# Shaping a nanobody against a bacterial RNA-binding protein

The nanobody covers a patch of a bacterial RNA-binding protein made of one face of a helix, a neighbouring strand and loop residues near the N-terminus. Greasy side chains lie here among charged ones. All structures and outcomes below are model predictions, and none comes from an experiment.

Target sequence: MNECDMRVGSIVLSTQGRDKGNYFLVVAVEKGFVYLADGGMRKLSQPKKKNVRHVSDSGKVVDAIAVKLLAKQKVFDSEVKSALRQFQQESGE

Starting nanobody: DVQLVESGGGLVNPGGSLRLSCAASGRLSSSILIGWFRQAPGKEREFVVAIFWSSSSNDAVSLEGRFTISRDNAKNTVYLQINSLRPEDTAVYYCASLDTTKYTGRGFEEKADYWGQGTLVTVSS

Here is the predicted structure of the unmutated complex.
């Protein structure tokens, strides 16, 4: 079984559905599923549950946000949005 | 199995500094989160700071600016540097680890795989 090693803080690309082609941050993990937010239309308060087969792992992890999420510290939507924007700018080369 | 052993606690004066160590006796994979908690007398245990074993550098994540976490992969050890010590920092400090490839819907403290026995830090008042 070729499952990705996605974890809290992973940046992933949606490969299916209406959000195909958009990047998200993984905010929680369940067996076979990930919960996604982007700090914009998909806010931290209402993450989207997606099957792991419908996302692709970018290989980038945002450790600072991951630590806060795992330690139940406050994370603002703007932090998530900024992290995703920075990732896309770096990978746009 | 992983065993975590804290050391470096003791009696210090206010304004001083202290470095705590958390030595791991097992192999740590890149997905492991290692962090520090503390419990002051009469209070609930609270999170201090944590770092992923996979970090591409010895980055430190500090919630208060006085607490810096670092790691030494060669020694299989994580450090907590505590500066500008205050009497309210008096507590037992615990090291804990969590494999973040597992289901983590409830967070680090509730899901931690291993805990150390703790090391006491006393800051004189």
């Amino acid at each position: 079984m070729n499952e990705c090693d996605m974890r809290v803080g992973s940046i992933v690309l949606s490969t299916q559905g209406r959000d195909k082609g958009n990047y998200f941050l993984v905010v929680a993990v369940e067996k076979g599923f990930v919960y996604l937010a982007d700090g914009g239309m998909r806010k931290l308060s209402q993450p989207k549950k997606k099957n792991v087969r419908h996302v692709s792992d970018s290989g980038k992890v945002v450790d600072a946000i991951a630590v806060k999420l795992l330690a139940k510290q406050k994370v603002f939507d703007s932090e998530v949005k900024s992290a995703l924007r920075q990732f896309q700018q770096e990978s746009g080369e | 199995d992983v065993q975590l052993v804290e050391s470096g606690g003791g009696l210090v004066n206010p304004g001083g500094s202290l470095r705590l160590s958390c030595a791991a006796s097992g192999r740590l994979s890149s997905s492991i989160l290692i962090g520090w908690f503390r419990q002051a007398p009469g209070k609930e245990r609270e999170f201090v700071v944590a770092i992923f074993w996979s970090s591409s550098s010895n980055d430190a994540v500090s919630l208060e600016g006085r607490f810096t976490i670092s790691r030494d992969n060669a020694k299989n050890t994580v450090y907590l540097q505590i500066n500008s010590l205050r009497p309210e920092d008096t507590a037992v400090y615990y090291c804990a680890s969590l494999d973040t490839t597992k289901y983590t819907g409830r967070g680090f403290e509730e899901k931690a795989d291993y805990w150390g026995q703790g090391t006491l830090v006393t800051v004189s008042s």

Residues are numbered sequentially along each chain, not by an antibody scheme. Every change is in the binder, and each mutant is compared with the baseline, the best design up to that point.

## CDR2 beside the target's Arg7 and helix

Problem: What does S54A do to CDR2?

Solution: It is expected to reduce affinity. The binder's Ser54 hydrogen-bonds to the target's Arg7, whereas alanine has no hydroxyl and makes no lasting contact. The missing bond probably accounts for the loss.

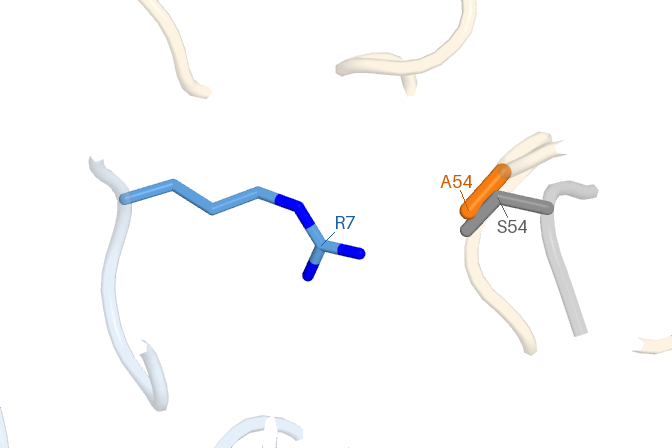
S54A beside the target's Arg7, with the old side chain gray, the new one orange and target residues blue. In every panel, a dashed line is a polar contact in that particular model; the text goes by what most predictions agree on, which may be fewer bonds.

Problem: How does F52L fare, further back in CDR2?

Solution: Predicted affinity falls sharply. Phe52 lies against the target's Arg7, Asp63, Ala66, Val67 and Leu70, but leucine keeps only Asp63. It seems unable to reach the greasy helix face, and the bond from the binder's Ser54 to Arg7 also disappears.

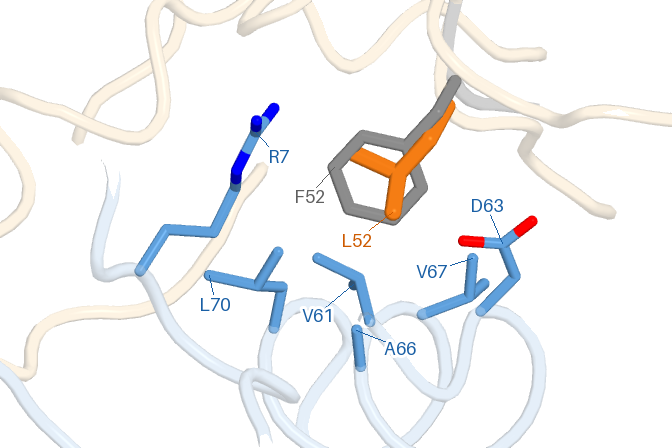
F52L with the target's Arg7, Val61, Asp63, Ala66, Val67 and Leu70.

Problem: What about F52Y, which adds a hydroxyl to the ring?

Solution: This mutant is a poorer predicted binder. Tyrosine rests against the target's Arg7, Val61 and Ala66 and hydrogen-bonds to the Val8 backbone, but leaves Asp63, Val67 and Leu70. Elsewhere in the binder, Ser30 gains a backbone bond to Arg7, Ala50 meets Val67, and Ser54 loses its bond. The new contacts apparently do not repay the ring's move away from Val67 and Leu70.

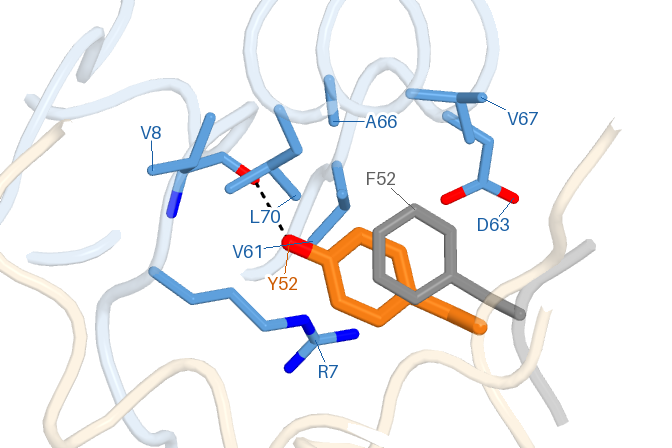
F52Y with the target's Arg7, Val8, Val61, Asp63, Ala66, Val67 and Leu70.

Problem: And F52I, which branches close to the backbone?

Solution: Predicted affinity rises, and the mutant becomes the baseline. Isoleucine contacts the target's Asp63 and Val67, while the binder's Leu33 now reaches Val67 and Ser55 settles against Asp63. Ser54 loses its bond to Arg7, and the binder's Asp59 comes near the like-charged Asp63. Leucine is the same size but misses Val67, so a closer fit around that valine may outweigh these costs.

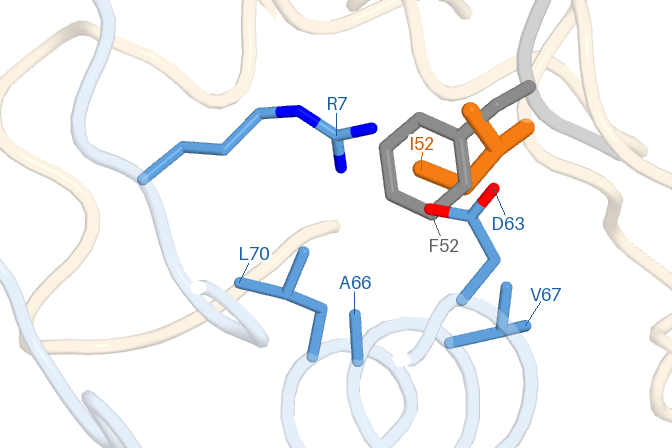
F52I with the target's Arg7, Asp63, Ala66, Val67 and Leu70.

## CDR1 and the flanks of CDR3

Problem: What happens with L33I in CDR1?

Solution: The result is a large predicted loss. Leu33 covers the target's Val67 and Leu70, and with isoleucine the complex cannot be modelled with confidence. Both residues are hydrophobic, so shape is the likely difference.

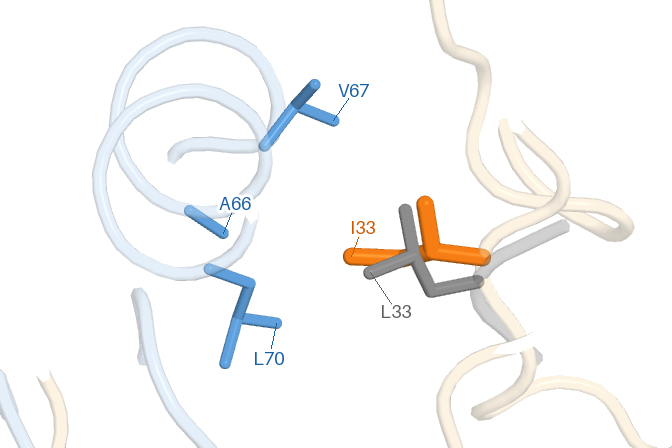
L33I with the target's Ala66, Val67 and Leu70.

Problem: How does E109G affect CDR3?

Solution: It is expected to reduce affinity. Neither residue keeps a contact with the target, but the backbone bond from the binder's Arg106 to the target's Lys72 is lost. Glycine may loosen the loop.

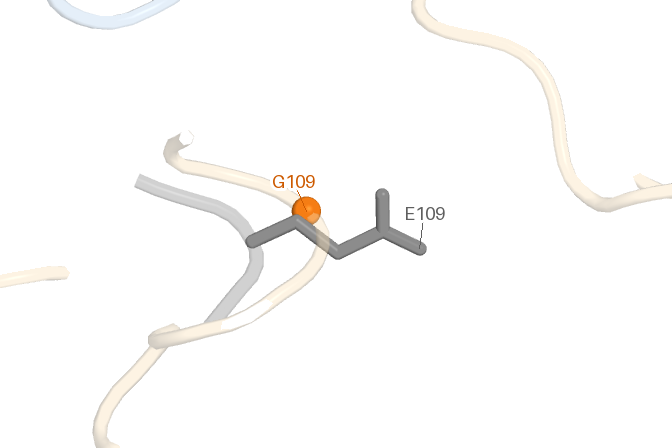
E109G, with no target residue near enough to be drawn.

Problem: What follows from L98V at the start of CDR3?

Solution: Predicted affinity falls steeply. Leu98 only grazes the target's Leu70, and the shorter valine makes no stable contact. So faint a contact hardly explains the drop; leucine may also support the binder's loops.

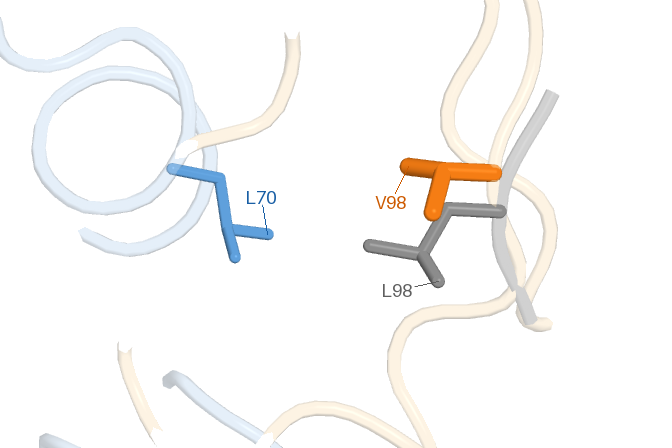
L98V with the target's Leu70.

## CDR2 near the helix and CDR3 near the strand

Problem: What does I51M do in CDR2?

Solution: It gives a poorer predicted binder. Isoleucine and the more flexible methionine both just brush the target's Val67, so the contacts offer no explanation.

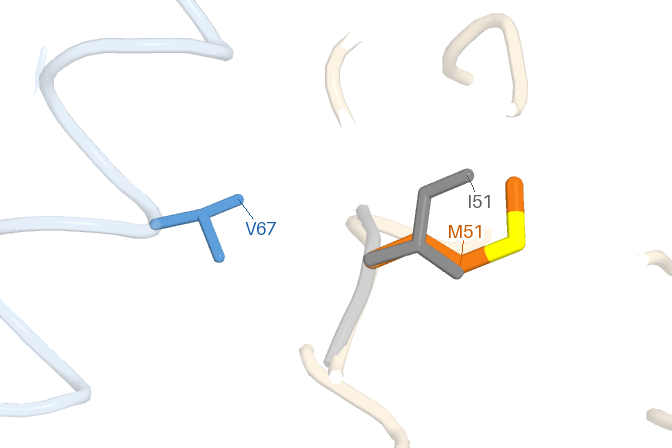
I51M with the target's Val67.

Problem: How does Y103Q fare in CDR3?

Solution: This is a predicted loss. Tyr103 lies along the target's Glu30 and Lys31, while glutamine merely skims Val29. The binder's Asp59 also parts from the target's Ala64, and the binder's framework Val61 from Lys68 and Gln73. The broad ring may help seat the whole nanobody.

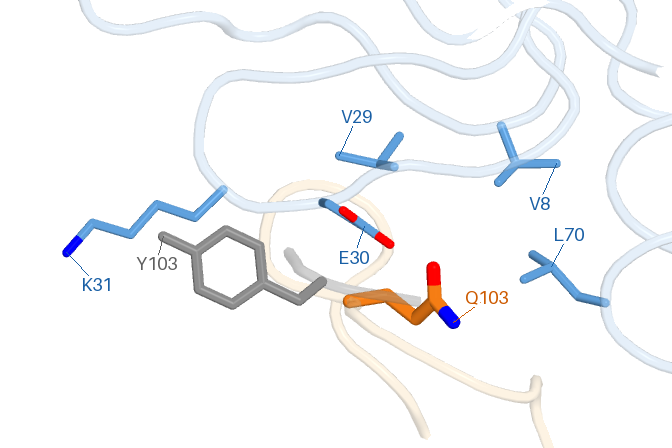
Y103Q with the target's Val8, Val29, Glu30, Lys31 and Leu70.

Problem: What if Y103K puts a positive charge there?

Solution: Predicted affinity falls. Lysine could in principle pair with the target's Glu30, but it only brushes Val29, and the binder's Val61 loses the target's Gln73. Like glutamine, it seems a poor substitute for the ring's flat surface.

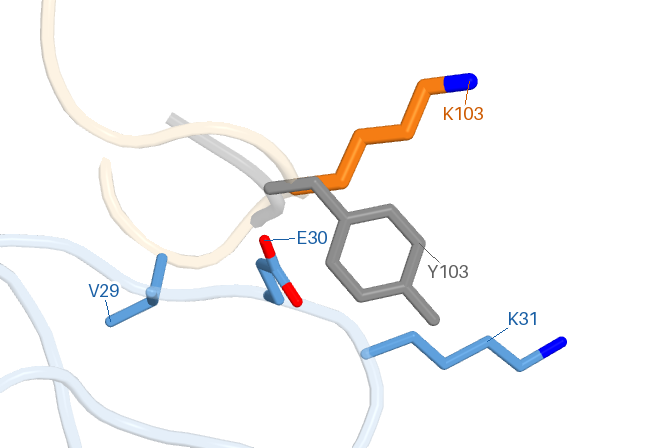
Y103K with the target's Val29, Glu30 and Lys31.

Problem: What is the effect of A50I in CDR2?

Solution: It is expected to reduce affinity greatly. Ala50 sits at the edge of contact with the target's Val67, and isoleucine leaves no reliably modelled binding position. There is probably too little room for it.

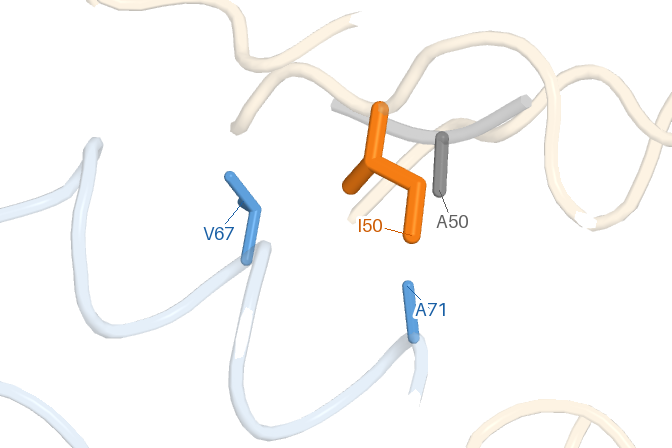
A50I with the target's Val67 and Ala71.

Problem: And I51F, next door?

Solution: The mutant is a poorer predicted binder. The ring touches the target's Val67 as lightly as isoleucine does, while the binder's Asp59 leaves Asp63 and its Arg106 loses the bond to Lys72. Since methionine also does worse, isoleucine may best support CDR2's shape.

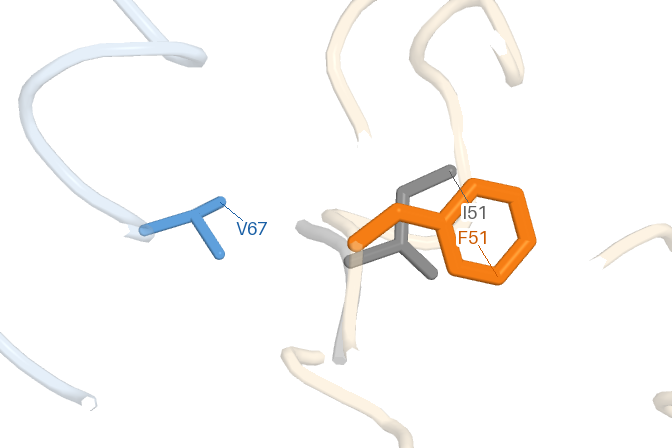
I51F with the target's Val67.

## Along CDR3

Problem: What does T101N do near the target's N-terminus?

Solution: Predicted affinity falls. Thr101 rests on the target's Asp5 and Arg7, whereas asparagine scarcely reaches Arg7, which the binder's Thr100 also loses. Threonine's compact, partly nonpolar shape seems to fit this spot better.

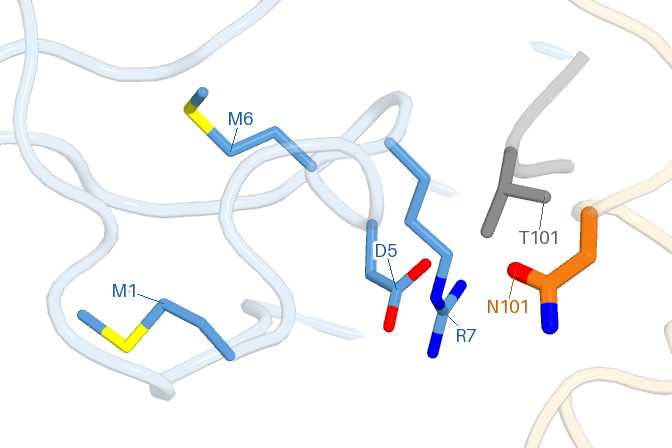
T101N with the target's Met1, Asp5, Met6 and Arg7.

Problem: How does G107I fare at the end of the target's helix?

Solution: It brings a large predicted loss. Gly107 lies just within reach of the target's Leu70. Isoleucine contacts Lys72, but the binder's Arg106 loses its bond to that lysine and the binder's Val61 leaves Gln73. The loop may need glycine's small size or backbone freedom.

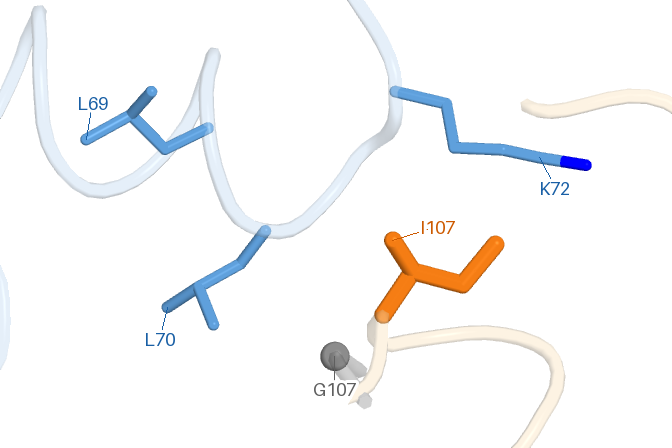
G107I with the target's Leu69, Leu70 and Lys72.

Problem: What comes of K111M, which removes a charge?

Solution: It is expected to enhance affinity and joins F52I in the baseline. Neither side chain holds a contact with the target, so the effect is probably a resettling of CDR3. The binder's Thr100 gains a backbone-to-backbone hydrogen bond with the target's Val8, while Arg106 gives up its bond to Lys72 and Phe108 its packing against Leu70.

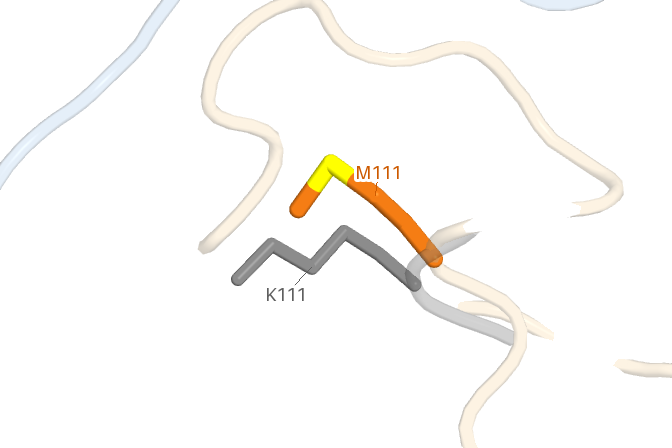
K111M, with no target residue near enough to be drawn.

Problem: How does Y103V do on this baseline?

Solution: It is a predicted loss. Tyr103 now lies against the target's Val8 and Leu70 and pairs its backbone with that of Val29. Valine retains only Leu70, and the binder's Thr100 loses its bond to Val8. The large ring probably holds this stretch of loop in place.

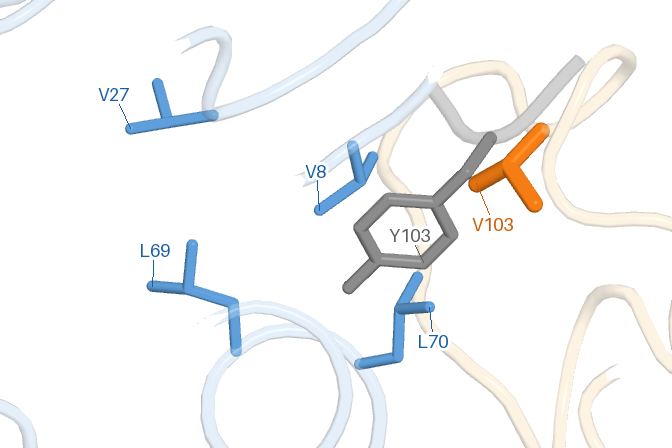
Y103V with the target's Val8, Val27, Leu69 and Leu70.

## CDR1 against the helix

Problem: What does L33I do with Met111 present?

Solution: Predicted affinity again falls sharply, although isoleucine contacts the target's Val67 and Leu70 as leucine does. In the binder, Thr104 gains a backbone bond to Val29, Arg106 regains Lys72 and Phe108 regains Leu70, while Val61 loses Gln73 and Thr100 loses Val8. These shifts do not clearly explain so large a drop, but they suggest that the shape of residue 33 influences how CDR3 sits.

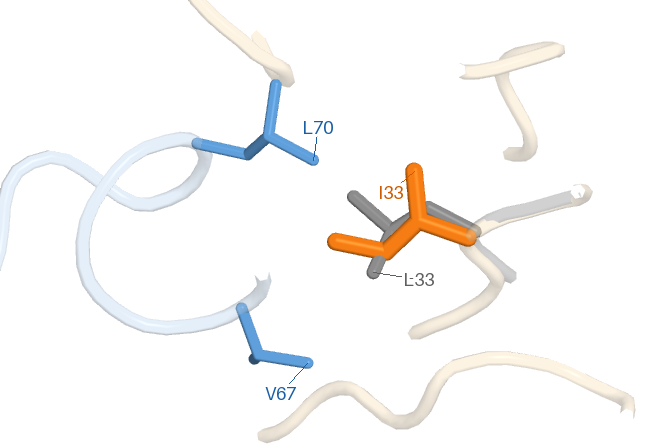
L33I with the target's Val67 and Leu70.

## The whole interface

The best design is F52I/K111M, a much better predicted binder than the starting nanobody, and its interface is modelled with confidence.

Final nanobody: DVQLVESGGGLVNPGGSLRLSCAASGRLSSSILIGWFRQAPGKEREFVVAIIWSSSSNDAVSLEGRFTISRDNAKNTVYLQINSLRPEDTAVYYCASLDTTKYTGRGFEEMADYWGQGTLVTVSS

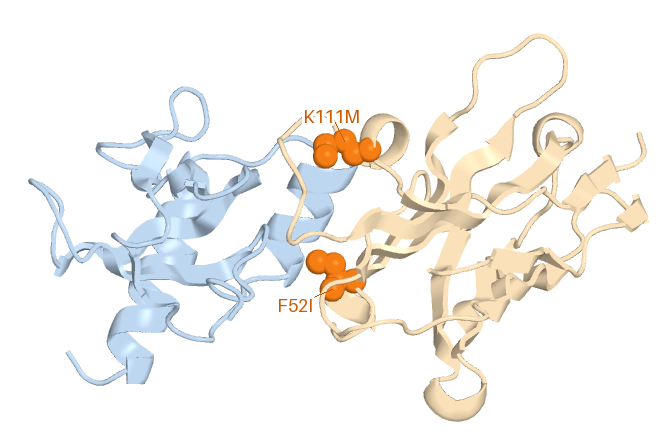
The final complex, with the target pale blue, the binder pale orange and side chains that differ from the start shown as orange spheres.

The predictions favor a close hydrophobic fit around the target's Val67 and Leu70. The binder's Leu33 covers both, and Ile52 meets Val67, Asp63 and Arg7. Branching matters: leucine is preferred at 33 and isoleucine at 52. The binder's Ser55 and Asp59 border Asp63, while its framework Phe47 and Val61 extend the contact to Ala71, Lys68 and Gln73.

In CDR3, they favor threonine at 101 beside the target's Arg7 and the large ring of tyrosine at 103 against Val8 and Leu70. Backbone hydrogen bonds join the binder's Thr100, Tyr103 and Phe108 to the target's Val8, Val29 and Leu70, respectively. Methionine is preferred to lysine at 111, apparently for an indirect reason.

The predictions argue against bulk at the binder's Ala50 or Gly107, shortening Leu98, glycine at 109, and methionine or phenylalanine in place of Ile51. These positions have little or no contact with the target, yet each matters to predicted affinity.